# Designing a minibinder against a Bacillaceae regulator

Our target is a regulator protein from Bacillaceae, possibly a single domain of it.

Target sequence: MNGGNIRLLREEKGMTLNELAAQSGVSKSYISYIERGMQKNPSIAVLEKISTALGIDFIQLIETLNEPVKK

Starting binder: SSEKDLIKKLIELARKKVKKKKKEPGLSEKKQKMLNDMEKKIDDIEEMLKHFDSERILQELFQHLIAILNIDSQ

Here is the predicted structure of the unmutated complex.
């Protein structure tokens, strides 16, 4: 999974890590682990919360995670 | 909706990706066998999904689908 693409998407939407954590209900450190590629097996429930907070569909989030790192 | 519905959507995505890969020209025999094995794995995942919906099993099926979706990153 390419968690750097989540960071890019979050920043494109103007959200800080703290804001994404607050809106998703997922801890700041867990989101940071995902963005840095340190969490290899994020749960479905966590990813669904993150996609909702980012305002994108769950499948779009999965596609973002599995694409080559952009920029 | 439920995690099961999300996994059903991932099955469709993974199946589409593997079918697209199988249509690419110049596939080696090794790559073609790998893609065929992935299609069989997707079929097995779909069958398991019909019979099981515990959080642990659904998370395992999700991980297998993510591995299939990562074939371009490998």
């Amino acid at each position: 999974m390419n968690g750097g693409n989540i960071r890019l998407l979050r920043e494109e939407k103007g959200m800080t890590l703290n804001e994404l954590a607050a809106q998703s209900g997922v801890s700041k450190s867990y989101i940071s682990y995902i963005e840095r590629g340190m969490q290899k097996n994020p749960s479905i429930a966590v990813l669904e919360k993150i996609s909702t907070a980012l305002g994108i569909d769950f499948i779009q989030l999965i596609e973002t995670l599995n694409e080559p790192v952009k920029k | 909706s439920s995690e099961k519905d999300l996994i059903k959507k991932l099955i469709e995505l993974a199946r589409k990706k593997v079918k697209k890969k199988k249509k690419e020209p110049g596939l080696s025999e090794k790559k073609q066998k790998m893609l065929n094995d992935m299609e069989k794995k997707i079929d097995d995942i779909e069958e398991m999904l019909k019979h099981f919906d515990s959080e642990r099993i659904l998370q395992e099926l999700f991980q297998h689908l993510i591995a299939i979706l990562n074939i371009d990153s490998q």

Every structure here is computed, and every change in binding reflects how a prediction model rates the variant's interface, with nothing measured.

## Step 1

We begin in the binder's first helix with L6->E, K9->R and L13->F, and the predicted effect is negative. Originally, L6 rests against the target's E48 and F58, K9 meets target I59, and L13 grazes target I59 and E63. The variant cannot be placed reliably. Putting a carboxylate near target E48 may be the trouble, but the starting design remains our reference, the best so far.

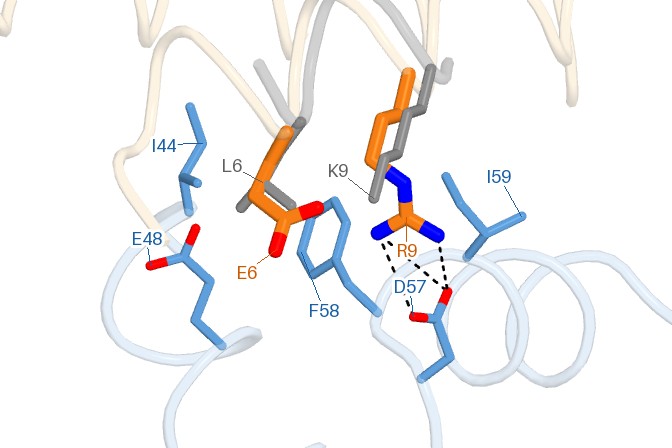
L6->E and K9->R near target E48, D57, F58 and I59, with old side chains gray, new ones orange and target residues blue. The close-ups each come from a single predicted structure, whose polar contacts are dashed; a bond that most other predictions lack is treated as absent in the text.

## Step 2

In the third helix, F62->Y with I66->V is predicted to be strongly deleterious. Binder F62 sits among the target's I44, L47, F58 and I62, while binder I66 covers target M1 and I62. No dependable binding arrangement emerges. Adding a hydroxyl and shortening a neighboring side chain plausibly spoils this hydrophobic fit.

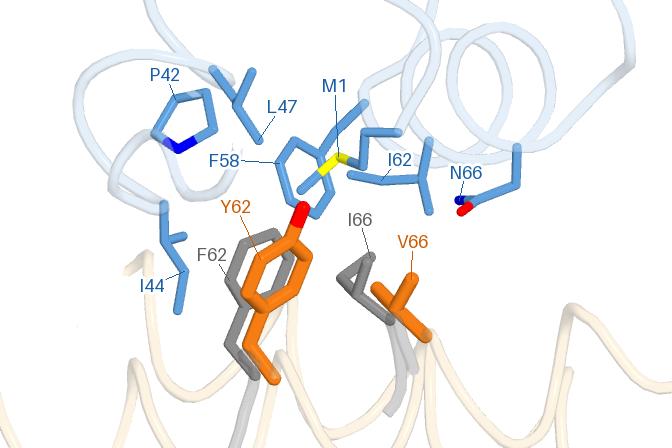
F62->Y and I66->V with target M1, I44, L47, F58 and I62.

## Step 3

Further along that helix, L69->K with N70->L underperforms in silico. Binder L69 brushes the target's I62 and N66, and binder N70 hydrogen-bonds to that same asparagine. Leucine's side chain cannot make this bond, but the variant's placement is too uncertain to tell which substitution matters.

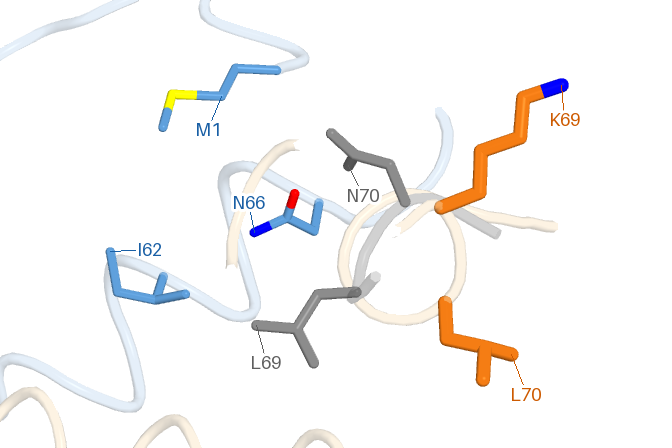
N70->L and L69->K laid onto the reference pose, with target M1, I62 and N66.

## Step 4

With S2->N and N70->A, the design is expected to be a stronger binder. Binder S2 has no stable partner, whereas asparagine hydrogen-bonds to target E48, a good match of amide donor and carboxylate. A70 gives up the bond to target N66 and only skims it. The new bond may outweigh the lost one, and we carry both substitutions forward.

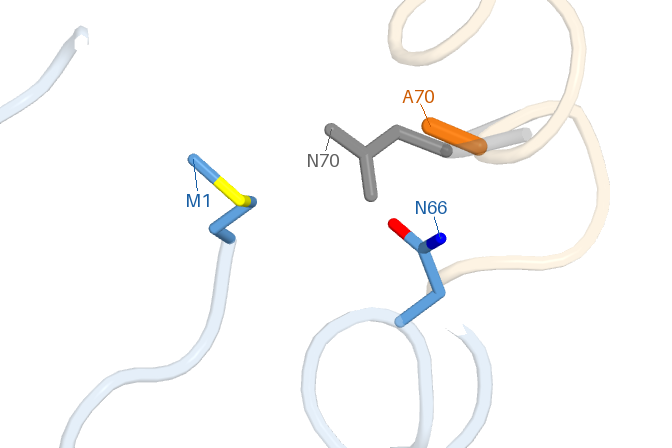
N70->A beside target M1 and N66.

## Step 5

Next come K9->L, L13->I and L69->Y, together predicted to be deleterious. Binder position 9 keeps its contact with target I59, position 13 moves from target E63 to I59, and Y69 loses leucine's light touch on target I62 and N66. Those lost contacts may contribute. The reference stands.

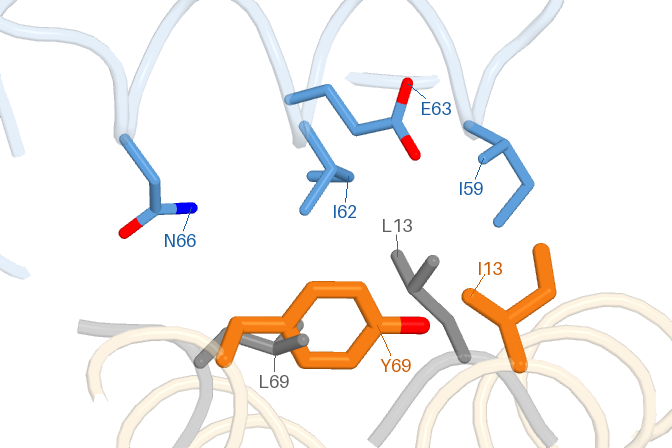
L13->I and L69->Y with target I59, I62, E63 and N66.

## Step 6

L6->Y with I7->M is predicted to be neutral. The binder's tyrosine lies against target E48 and F58, as leucine does, and its methionine takes over isoleucine's contact with target I44. These positions seem to accept other largely nonpolar side chains, but we keep neither substitution.

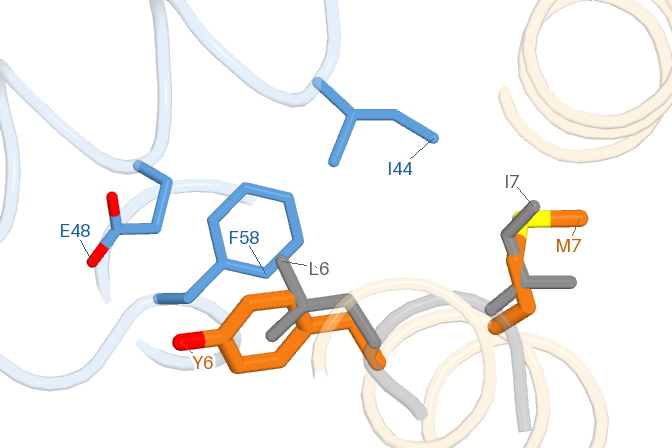
L6->Y and I7->M with target I44, E48 and F58.

## Step 7

Now take K9->R, Q63->N and D72->V: the predicted effect is positive. Binder R9 retains the contact with target I59 and adds a salt bridge to target D57, which suits arginine's long stem and charged tip. Binder N63 still meets target N41, position 72 has no steady partner either way, and binder L10 loses target F58.

The salt bridge is the likeliest explanation, though it is not isolated, and it suggests that arginine is not the problem in step 1. This variant becomes the reference.

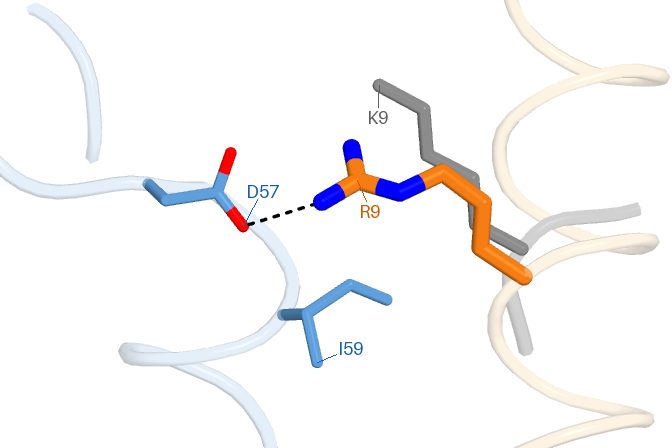
K9->R beside target D57 and I59.

## Step 8

N2->E with L13->S is expected to give a weaker binder. At binder position 2, the hydrogen bond to target E48 gives way to two negative charges close together. Binder S13 hydrogen-bonds to target E63 where leucine simply leans on it, and binder K17 also settles against that glutamate. Repulsion probably outweighs these additions.

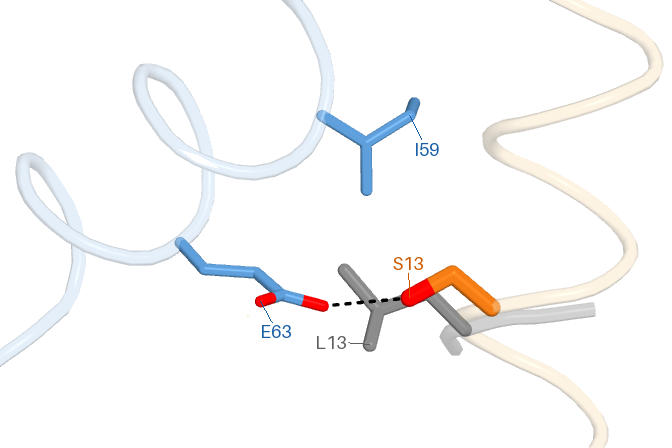
L13->S with target I59 and E63.

## Step 9

F62->Y returns, this time with L69->V, and the pair underperforms in silico. The binder's tyrosine hydrogen-bonds to the backbone of target P42 and keeps target I44, but loses target L47, F58 and I62. Binder Q59 loses its bonds to the backbone of target P42 and I44, and binder L10 leaves target I62.

There are gains: binder V69 sits against target N66, L6 reaches target I44, and N63 bonds to target N41. Still, the hydroxyl appears to draw the ring out of its hydrophobic seat, which would also fit step 2.

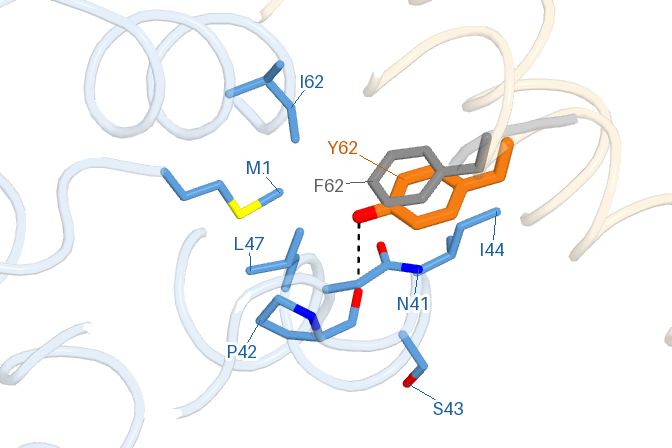
F62->Y with target P42, I44, L47 and I62.

## Step 10

For L6->Y with N63->H, the predicted effect is negligible. Binder Y6 spans target I44, E48 and F58, where the reference's leucine meets only F58, and H63 keeps the contact with target N41. Binder Q59 gains contact with target I44 but loses its bond to the backbone of target P42. These shifts may cancel, and the reference is unchanged.

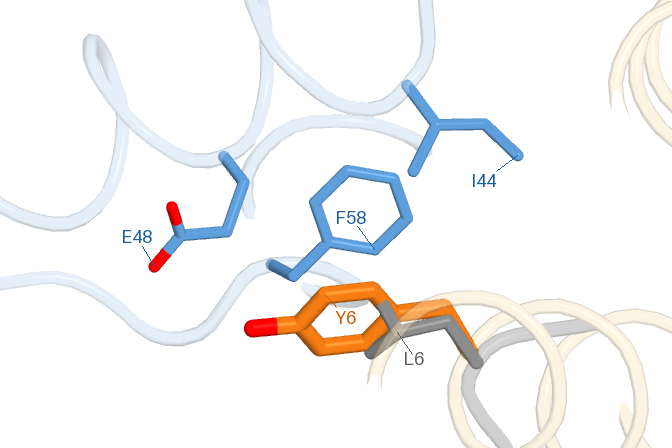
L6->Y with target I44, E48 and F58.

## Step 11

L10->K with I66->K is expected to make a much weaker binder. Both original side chains lie against target I62, with binder I66 also covering target M1. The variant has no trustworthy placement, plausibly because burying charges against a nonpolar surface is costly.

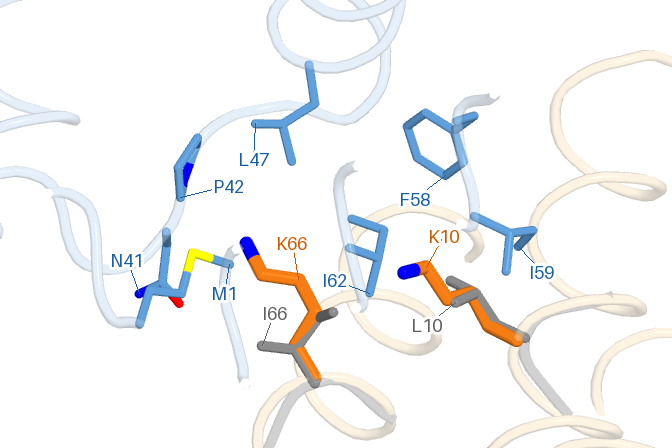
I66->K and L10->K laid onto the reference pose, with target M1, F58, I59 and I62.

## Step 12

Back in the first helix, E3->D with L6->F has a large negative predicted effect. Binder D3 still touches target I44, and F6 extends from target F58 to I44 and E48, much as tyrosine does. The contacts do not explain the drop. With tyrosine tolerated, we cannot simply blame a ring at position 6.

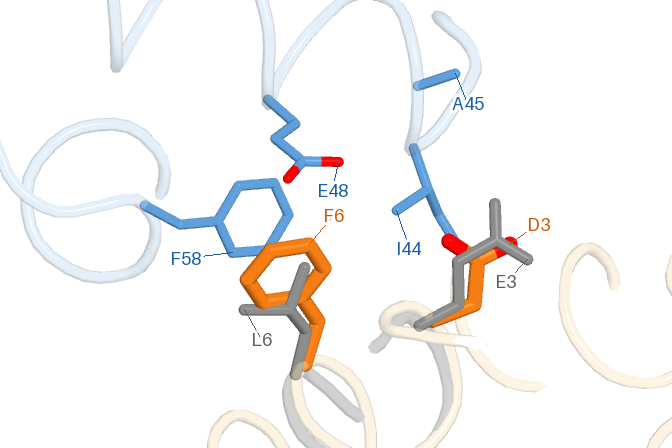
L6->F and E3->D with target I44, A45, E48 and F58.

## Step 13

L10->V with K17->T is predicted to be highly beneficial. Binder L10 presses on target I62, whereas valine only brushes target F58, I59 and I62. Binder T17 drops lysine's faint contact with target E63. Elsewhere, binder L69 settles against target N66, and binder S73 hydrogen-bonds to it.

Perhaps the smaller side chains let the third helix seat better, though we cannot separate their effects. Both enter the reference.

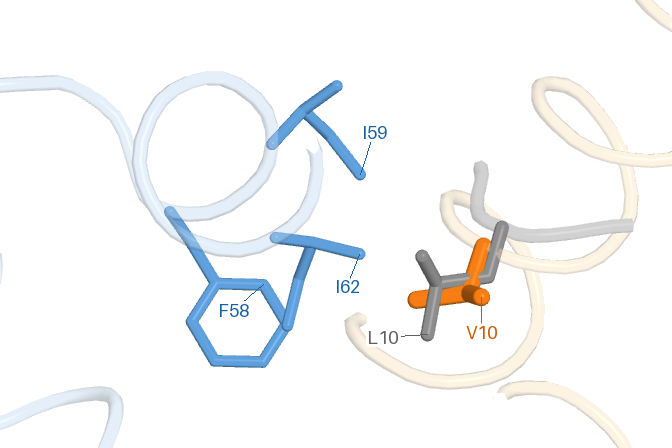
L10->V with target F58, I59 and I62.

## Step 14

D44->I in the binder's second helix, with L58->F in its third, is predicted to be deleterious. Binder position 44 makes no lasting target contact before or after, and position 58 still only grazes target I44. Binder L13 gains target I62, while binder L69 loses target N66. Any harm seems indirect, perhaps through how the binder's helices fit together.

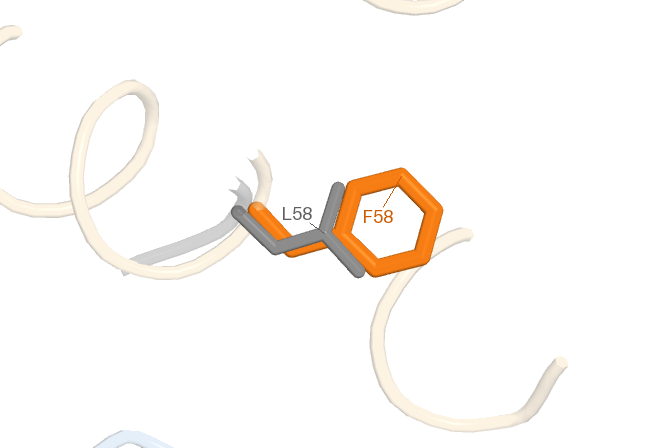
L58->F, with no target residue close enough to be drawn.

## Step 15

Together, N2->G, L6->I and Q59->N underperform badly in silico. Binder G2 cannot keep the side-chain bond to target E48, and I6 loses that glutamate too, retaining target I44 and F58. Binder N59 still meets target S43 and bonds to the backbone of target I44, but no longer to P42, presumably for lack of reach. Each substitution removes something, so the loss may be shared.

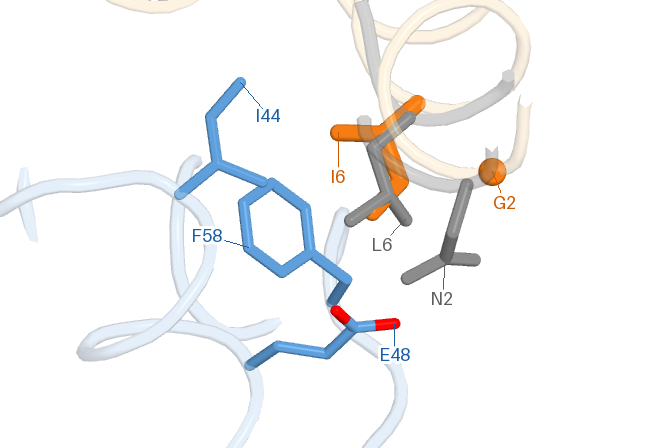
L6->I and N2->G with target I44, E48 and F58.

## Step 16

With V10->E, L58->V and I66->H, we expect a far weaker binder. In the reference, V10 lightly touches target F58, I59 and I62, L58 skims target I44, and I66 covers target M1 and I62. The variant cannot be positioned with confidence. As in step 11, charged or polar groups at binder positions 10 and 66 probably suit this surface poorly.

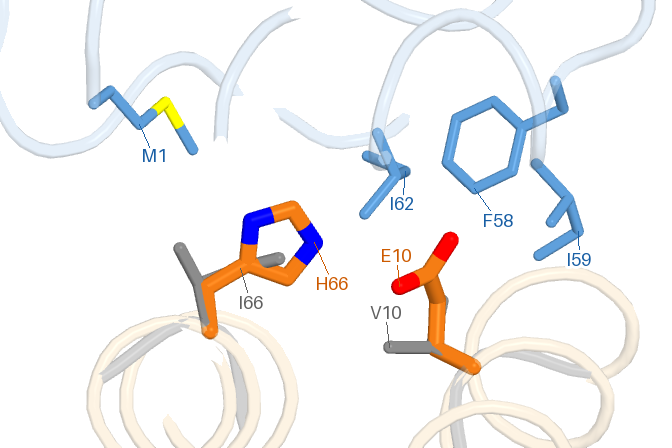
I66->H and V10->E laid onto the reference pose, with target M1, F58, I59 and I62.

## Step 17

N2->M, L58->F and L69->R are predicted to be strongly deleterious. Binder M2 trades the bond to target E48 for a glancing contact, while R69 stays against target N66. The binder shifts, and its F58 now lies on target I44, L47, F58 and I62, the patch its F62 occupies in the reference.

Binder F62 loses target I44. Binder Q59 moves to target N41, leaving target S43 and the I44 backbone to binder E55. This rearrangement seems a poor trade, although L58->F does not cause it in step 14.

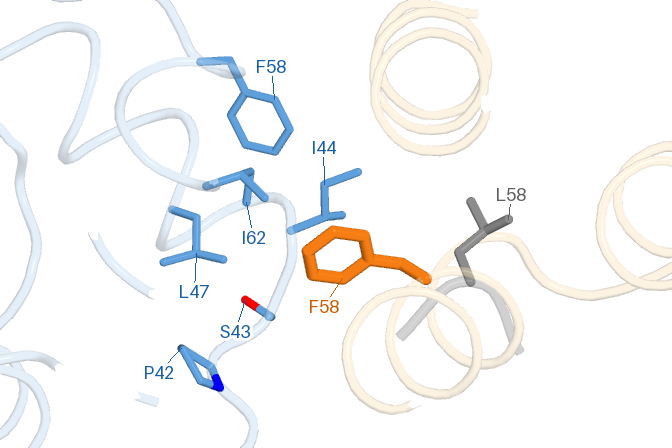
L58->F with the old binder laid onto the new pose, showing target S43, I44, L47, F58 and I62.

## What this target wants

The best design comes from step 13 and carries S2->N, K9->R, L10->V, K17->T, Q63->N, N70->A and D72->V. Its interface is modelled confidently, and it is expected to be a much stronger binder than the starting design.

Final binder: SNEKDLIKRVIELARKTVKKKKKEPGLSEKKQKMLNDMEKKIDDIEEMLKHFDSERILQELFNHLIAILAIVSQ

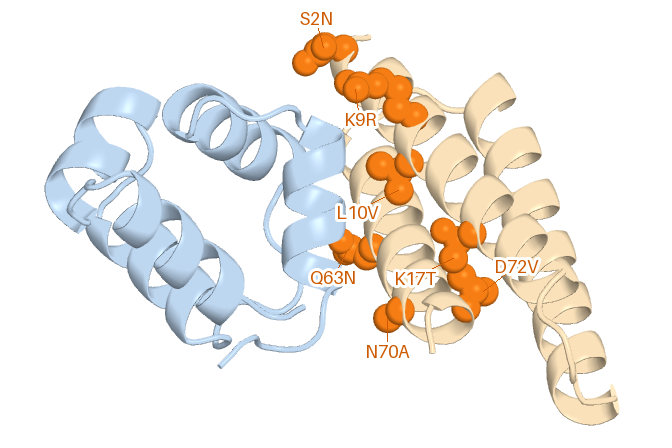
The final complex, with the target pale blue, the binder pale orange and side chains that differ from the start as orange spheres.

The predictions favor a hydrophobic center: binder F62 among target I44, L47, F58 and I62, binder I66 over target M1 and I62, and a small nonpolar valine at binder position 10. Binder L6 and I7 extend that cover, with tyrosine and methionine tolerated in their respective places.

Around it, they favor well-matched polar partners: binder N2 for target E48, R9 for target D57, the full reach of Q59 for the target's P42 and I44 backbone, and S73 for target N66. Leucines at binder positions 13 and 69 are worth keeping, since every variant replacing either underperforms.

Most substitutions are tested in company, so individual blame is tentative. Even so, the predictions argue against acidic side chains near target E48, tyrosine at binder position 62, phenylalanine at 58, and charged or polar groups at 10 and 66.